The target was a YdhG-like domain-containing protein from Enterococcus.

Target sequence: MDSLYHELTQIIEEELQEKGQVYTIGKFTGLGWLFPAEVAGVPKVSLKQYEKTVNLYFFPKENGEPLFPKYESVFKKSNMGKSCLRLKNLNAEKIAAIRALLKKV

Starting minibinder sequence: MLDLEIKEAFERGAKVSVTYTNDDGEEVVVVVWAFEKNGYTIIPHIDFLKSDVEDDVSKVGPAAAEPFKSEDEAYKFAEELVKDGDYKIIYNN

In silico complex, binder last:
């Protein structure tokens, strides 16, 4: 799981062209990117290590339409929230999808 | 359409907690709320497996927030977060 977290961090930093910042709000501590001025201290993209998963939080859209539904064959629907990927592993297909999704945040 | 009780809760700054079971039989918790700032409607939220978080859900902070210029778009997003489960309105401490 630690290697999964570090690999995802590298992918996100490459696509977003910025280093992640550790942040804490209430009982949540995560690694965040793209902190909009209109939302004090809450990022648009964040990553958190849990015991069984690494959770990637973001809401990619194209032309106002959420993109996650188009990727159910890649990530499995049970591992997808509306704005969260609960990831247990990576492969080339998942990495390509994550990179594509990150371009639409 | 977003439940009027939930919309009123959001307008008062209350959090809404939603629980559902995914297709693998795992319980998922979503916590969501709303506020207005600088002409934007913001929907802070978090999604997690219940087994991963033992803390009181009223104290869990957001993992993400999306600023929306349209209140209608923001509440459509919030509706998608809350519609699939049993909800509970969480009063502020």
């Amino acid at each position: 799981m630690d290697s999964l977290y570090h690999e995802l961090t590298q992918i996100i930093e490459e696509e977003l062209q910025e280093k992640g910042q550790v942040y804490t709000i209430g009982k949540f501590t995560g690694l965040g990117w793209l902190f909009p001025a209109e939302v004090a201290g809450v990022p648009k993209v964040s990553l958190k290590q849990y015991e069984k998963t690494v959770n990637l939080y973001f809401f990619p859209k194209e032309n106002g339409e959420p993109l996650f539904p188009k990727y159910e064959s890649v990530f499995k629907k049970s591992n997808m929230g509306k704005s969260c990927l609960r990831l247990k592993n990576l492969n080339a297909e998942k990495i390509a999808a994550i990179r594509a999704l990150l371009k639409k945040v | 359409m977003l439940d009027l009780e939930i919309k009123e809760a959001f307008e008062r700054g209350a959090k809404v907690s939603v629980t559902y079971t995914n297709d693998d039989g795992e319980e998922v918790v979503v916590v969501v709320w709303a506020f207005e700032k600088n002409g934007y409607t913001i929907i802070p939220h978090i999604d997690f497996l219940k087994s991963d978080v033992e803390d009181d859900v009223s104290k869990v902070g957001p993992a993400a927030a999306e600023p929306f210029k349209s209140e209608d778009e923001a509440y459509k997003f919030a509706e998608e977060l809350v519609k699939d489960g049993d909800y509970k309105i969480i009063y502020n401490n």

All structures described here, and all gains, losses and neutral effects, were computed rather than measured.

The first variant changed binder Asp47 to Phe and Glu66 to Gln, and predicted affinity fell. Both strand residues had formed salt bridges, Asp47 with target Arg86 and Glu66 with target Lys61. Their replacements lay against target Gly81 to Cys84 and Phe59, respectively, which apparently did not make up for the lost charge pairing. The starting design remained the current lead.

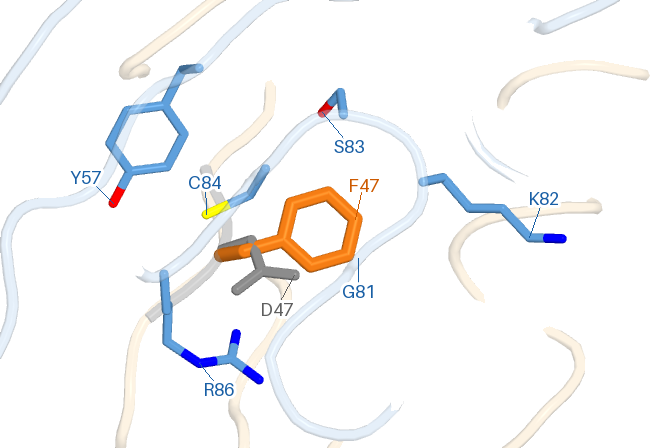
Asp47 to Phe near target Tyr57, Cys84 and Arg86, with the old side chain gray, the new one orange and target residues blue. Throughout, dashed lines are the polar contacts of just the one model drawn; some don't hold up in repeat predictions, and the text doesn't count them.

Changing Ile46 to Tyr, Phe48 to Val and Glu66 to Ser was predicted to be deleterious. In the binder's third strand, Ile46 had rested against target Phe28 and Tyr57, whereas the bulkier tyrosine kept only Phe28. Val48 sat closer to target Tyr50, but Ser66 made no lasting contact, so the Lys61 salt bridge was again missing.

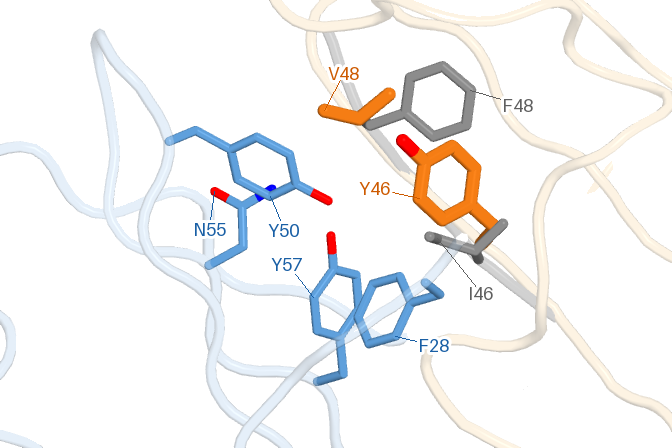
Ile46 to Tyr and Phe48 to Val beside target Phe28, Tyr50 and Tyr57.

With Asp47 changed to Ser and Pro62 to Asn, predicted affinity fell sharply. Serine preserved the backbone hydrogen bond to target Tyr57 but lost Cys84 and Arg86. In a binder loop, Pro62 had touched target Ile25 and Val42; the polar asparagine, probably less suited to these hydrophobic neighbors, retained only Ile25.

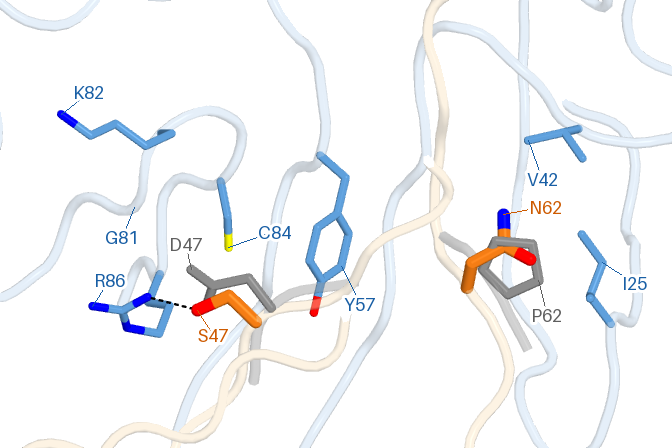
Asp47 to Ser and Pro62 to Asn, with target Ile25, Val42, Tyr57 and Arg86.

Lys59 to Phe, combined with Phe68 to Arg, was computed to be unfavorable. The binder's loop residue Lys59 had lain along target Lys27, their backbones joined by a hydrogen bond. Phenylalanine gave up both interactions and merely grazed target Gly26, while Arg68 only brushed target Phe59.

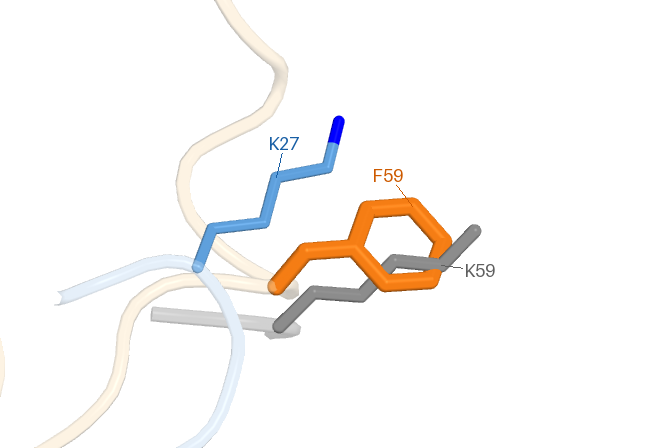
Binder Lys59 to Phe next to target Lys27.

A variant carrying Asp55 to Ser and Glu66 to His was predicted to diminish binding. The short serine loosened the loop's contact with target Lys27, and histidine found no steady partner in place of target Lys61. Each change took an acid away from a lysine, a plausible cost.

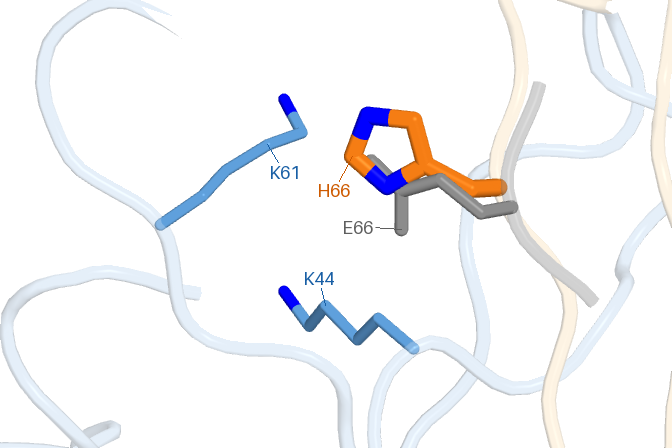
Glu66 to His near target Lys44 and Lys61.

Predicted affinity dropped steeply when Asn22 to Leu and Asp23 to Gln accompanied Asp47 to Phe. Leucine could not reproduce the hydrogen bond from Asn22, in the first strand, to the backbone of target Ser78, and Gln23 scarcely reached the target. Phe47 again lacked the Arg86 salt bridge. The binder's Asp24 and Lys59 also lost their links to target Lys76 and Lys27, suggesting a wider disturbance.

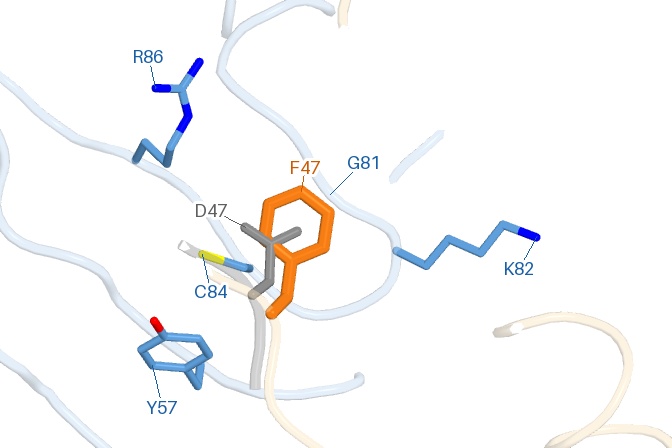
Asp47 to Phe among target Tyr57, Gly81, Cys84 and Arg86.

Changing Leu2 to Ile, Asp3 to Asn and Ser51 to Glu was predicted to be beneficial, and this variant became the current lead. Positions 2 and 3 stayed clear of the target. In a loop where serine had made no contact, the longer, charged Glu51 formed a salt bridge with target Lys52, and binder Phe48 settled against target Tyr50. The bridge may have helped, although it was not tested alone.

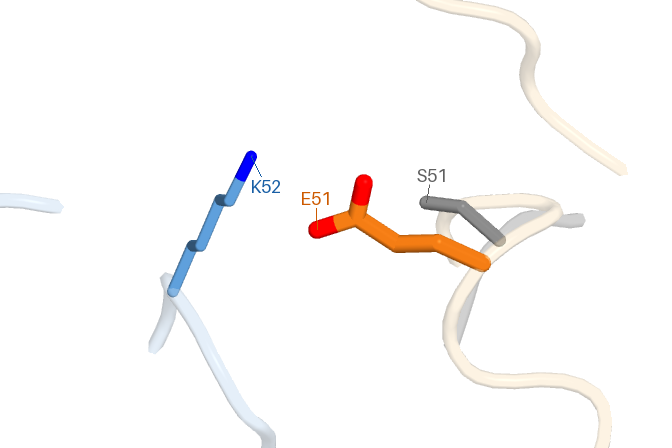
Ser51 to Glu beside target Lys52.

The combination of Asn22 to Ser, Asp52 to Phe and Glu66 to Tyr was computed to be strongly unfavorable. Ser22 lost the hydrogen bond to target Ser78, while Phe52, in a loop, kept target Tyr50 and added target Glu51. Tyr66 bonded to the backbone of target Lys44 and Phe59 but abandoned Lys61. The new aromatic contacts seemingly did not repay the polar ones lost.

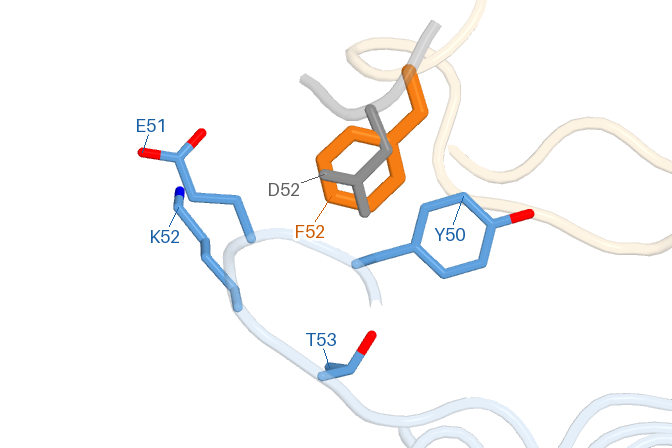
Asp52 to Phe near target Tyr50, Glu51 and Lys52.

Ile46 to Leu with Ala65 to Ser lowered predicted affinity. Leucine still met target Phe28 and Tyr57, and serine still met Val42, although binder Phe48 and Pro67 slipped away from target Tyr50 and Glu38. The contacts explained little; an altered shape at 46 or a hydroxyl beside a hydrophobic valine may have mattered.

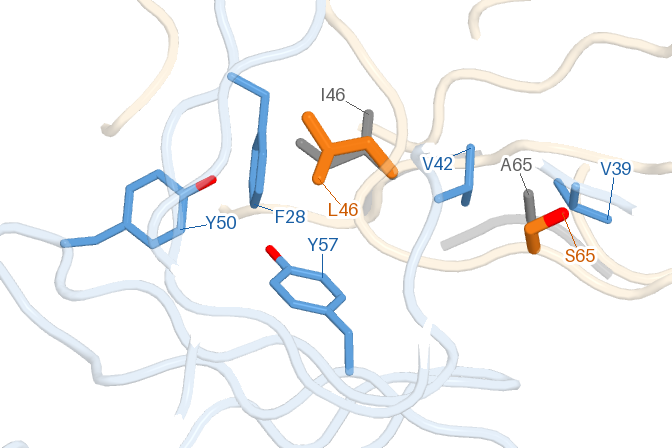
Ile46 to Leu and Ala65 to Ser, with target Phe28, Val42 and Tyr57.

When Val30 was changed to Asp and Pro67 to Val, predicted affinity rose, and both changes entered the current lead. Asp30 brought a negative charge to the fringe of target Lys82. Val67 kept the contact with target Val39, though not Glu38, and valine generally suits a strand better than proline. Binder Asp47 and Pro62 gained hydrogen bonds to target Lys82 and Tyr23 while some peripheral contacts vanished, so the benefit may have been indirect.

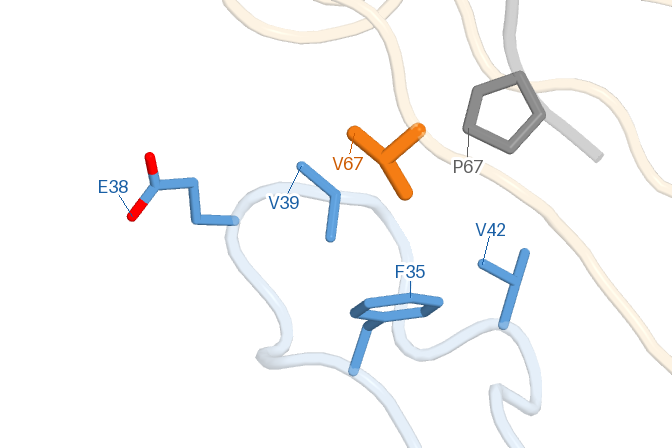
Pro67 to Val near target Phe35, Glu38 and Val39.

Leu49 to Gln together with Val67 to Ile was predicted to diminish binding greatly. Gln49, in the third strand, stayed against target Arg86 and added a hydrogen bond to Thr53, and Ile67 extended from target Val39 to Pro36 and Glu38. These added contacts did not account for the decline.

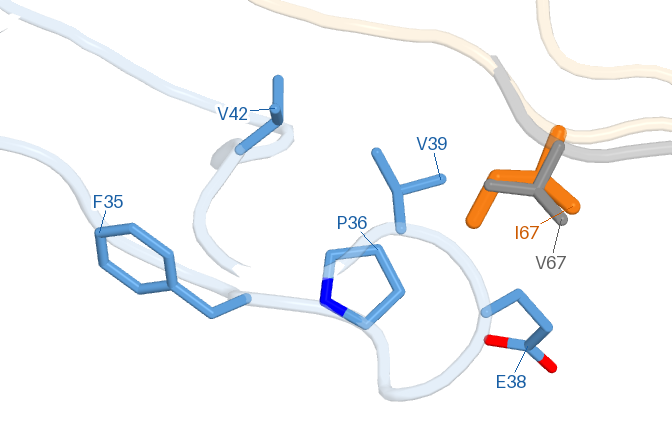
Val67 to Ile beside target Pro36, Glu38 and Val39.

Changing Pro44 to Met and Gly85 to Glu was computed to be favorable, giving a new current lead. Pro44, in the third strand, had made no steady contact, whereas the long, nonpolar methionine reached target Val42. Binder Ala65 and Lys59 also closed on target Pro43 and Lys27. Glu85 remained outside the interface, so better hydrophobic packing was a likely, though unisolated, explanation.

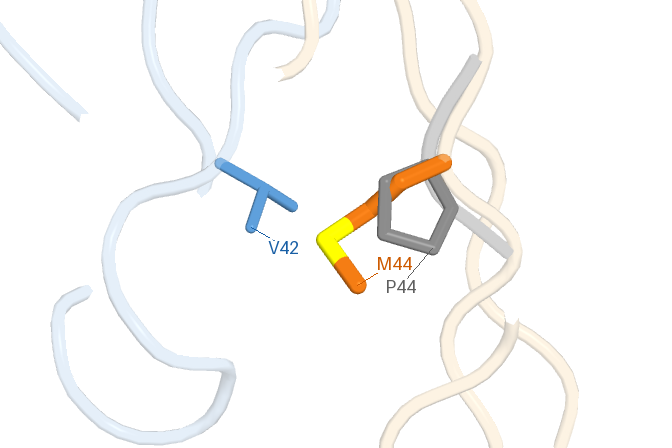
Pro44 to Met next to target Val42.

A large fall in predicted affinity followed Tyr40 to Val, Ile46 to Gly and Gly61 to Tyr. The smaller Val40 largely withdrew from target Glu38 and Val39, and Gly46 had no side chain to offer Phe28 and Tyr57, which binder Phe48 contacted instead. Tyr61 lay on target Ile25 and Gly26, but its bulk may have displaced the loop, since binder Lys59 lost its backbone bond to target Lys27.

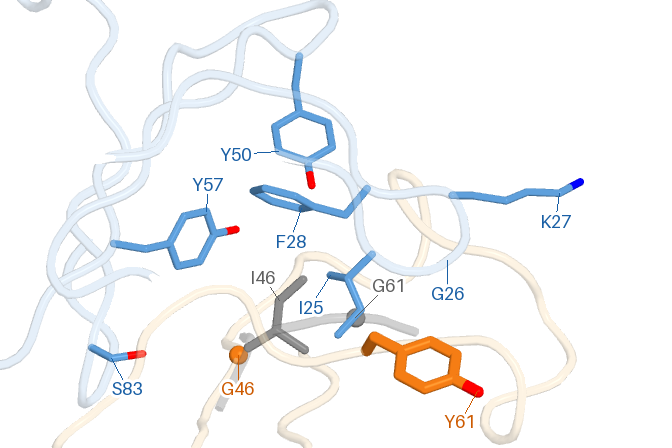
Gly61 to Tyr and Ile46 to Gly, with target Ile25, Gly26, Phe28 and Tyr57.

Asp47 to Thr, Asp52 to Phe and Val67 to Thr were together predicted to be deleterious. Threonine at 47 held the backbone bond to target Tyr57 but lacked the aspartate's bonds to Lys82, Ser83 and Arg86. Phe52 moved from target Tyr50 to target Glu51, and Thr67 placed a polar group against the hydrophobic target Phe35 and Val39.

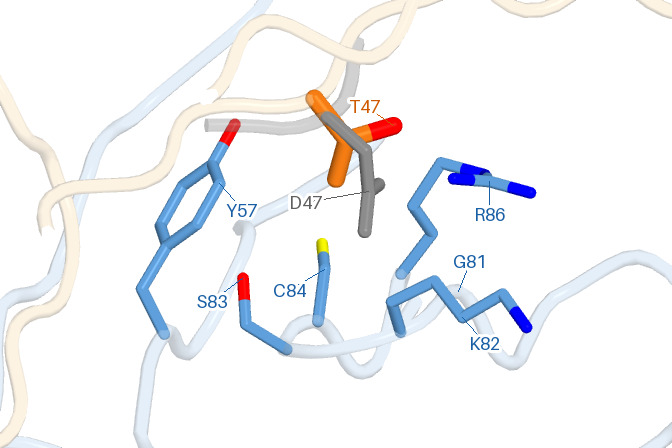
Asp47 to Thr near target Tyr57, Lys82, Ser83 and Arg86.

The variant with Asp24 to Trp, His45 to Gln and Pro62 to Leu showed a steep drop in predicted affinity. Gln45 reproduced the histidine's contacts with target Phe59 and Ser83, and Leu62 kept those of proline while adding Val42. Trp24, however, left target Lys76 and Ser78 for Thr53 and Lys88, sacrificing a salt bridge and a hydrogen bond. Losing proline's rigidity may also have contributed.

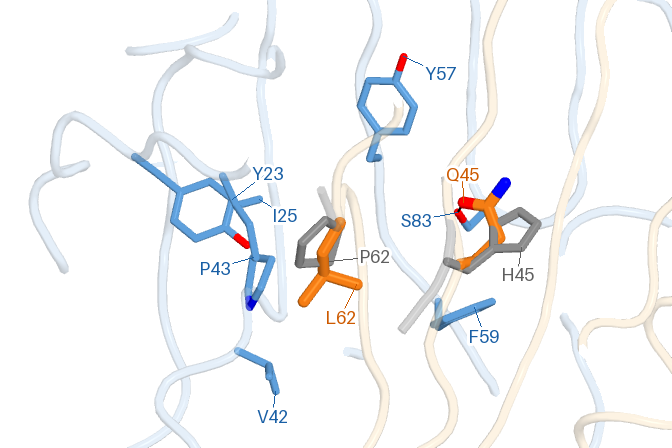
Pro62 to Leu and His45 to Gln, with target Ile25, Val42, Phe59 and Ser83.

Asp24 to Glu with Glu51 to Leu was predicted to be neutral, and the current lead was retained. Glu24 preserved the salt bridge to target Lys76, though not the hydrogen bond to Ser78, suggesting that charge mattered most in this loop. Binder Glu51 by now only skimmed target Lys52, so leucine had little contact to lose.

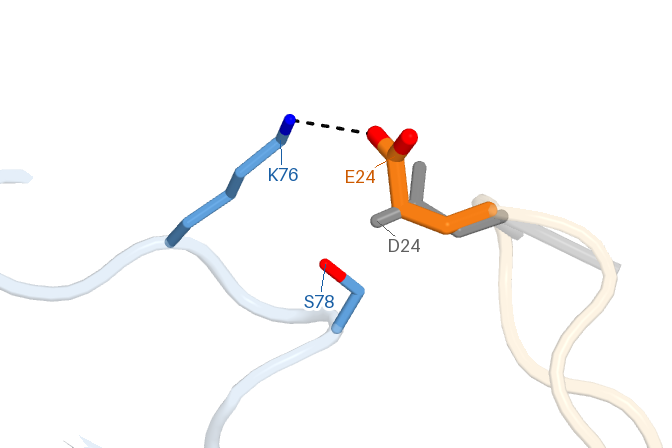
Asp24 to Glu beside target Lys76 and Ser78.

Pairing Lys37 to Leu with Asp47 to Phe was computed to be unfavorable. In the second strand, Lys37 had bonded to the backbone of target Ala37 and lain across Glu38, Val39 and Ala40; leucine kept only the latter two. Phe47 touched target Arg86 but could not pair with its charge, and the binder's Lys59 detached from target Lys27.

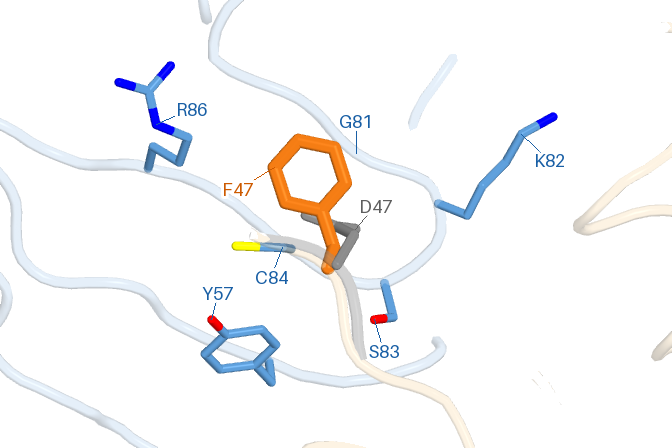
Asp47 to Phe with target Tyr57, Gly81, Cys84 and Arg86.

Predicted affinity fell markedly with Glu5 to Thr and Glu51 to Ser. Position 5, in the first helix, never engaged the target, and position 51 lost only a glancing contact with target Lys52. Binder Lys37 and Ile42 lost contacts with target Ala37 to Val39, hinting at a shifted pose. As leucine had been tolerated at 51, the lost charge there was an insufficient explanation.

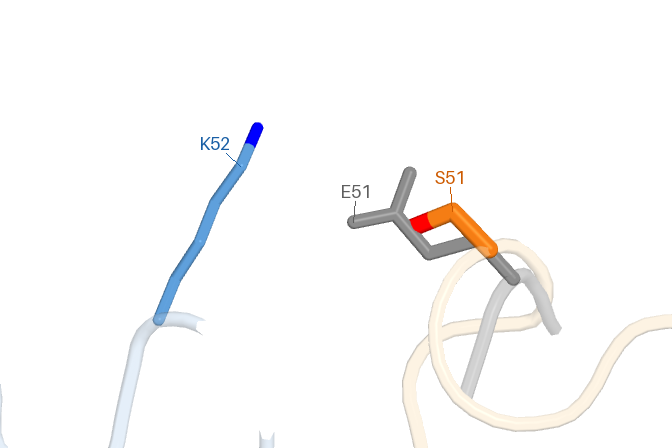
Binder Glu51 to Ser near target Lys52.

Changing Asn22 to Ser, Lys37 to Phe and Phe77 to Tyr was predicted to diminish binding. Tyr77, in the second helix, still rested on target Phe59. Ser22 and Phe37 also stayed in contact but lost their hydrogen bonds to the backbone of target Ser78 and Ala37, the probable cost.

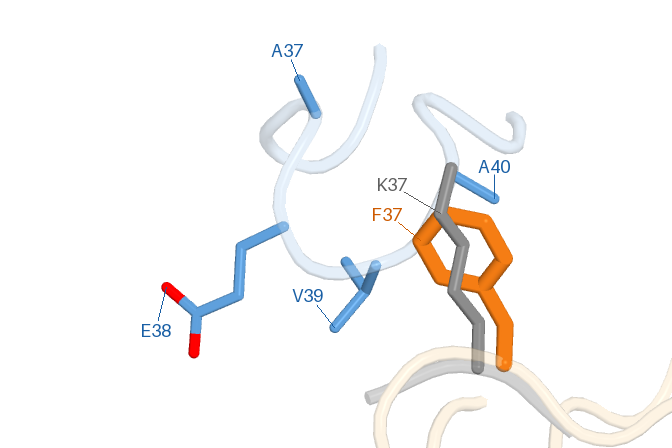
Lys37 to Phe beside target Ala37, Glu38, Val39 and Ala40.

The best design overall thus carried Leu2 to Ile, Asp3 to Asn, Val30 to Asp, Pro44 to Met, Ser51 to Glu, Pro67 to Val and Gly85 to Glu. Its modelled interface was confident, and its predicted affinity far exceeded that of the starting design.

Final sequence: MINLEIKEAFERGAKVSVTYTNDDGEEVVDVVWAFEKNGYTIIMHIDFLKEDVEDDVSKVGPAAAEVFKSEDEAYKFAEELVKDEDYKIIYNN

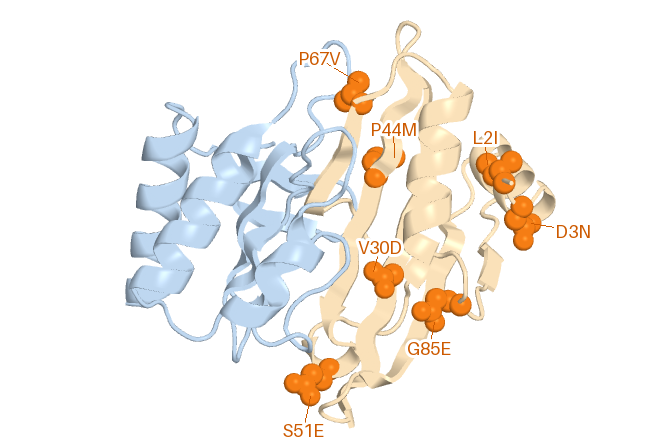
The final complex, with the target pale blue, the binder pale orange and side chains that differ from the start as orange spheres.

Because changes were always made in groups, the preferences at individual positions remained inferences. The predictions favored acids facing the target's basic residues: Asp47 at Arg86, Glu66 at Lys61, and Asp or Glu at position 24 for Lys76. They also favored well-fitted nonpolar side chains, with Ile46 and Ala63 against target Phe28 and Tyr57, Pro62 against Ile25, Met44 and Ala65 against Val42, and Val67 against Phe35 and Val39. Binder Tyr40 covered target Glu38 and Val39, Leu49 lay on Arg86, and His45 and Phe77 met Phe59. Hydrogen bonds from binder Asn22, Lys37 and Lys59 to the target's backbone completed the preferred interface. The predictions argued against trading these salt bridges and hydrogen bonds for aromatic bulk, reshaping position 46, replacing Pro62, or putting polar groups at 65 and 67, even when the change appeared to add contacts.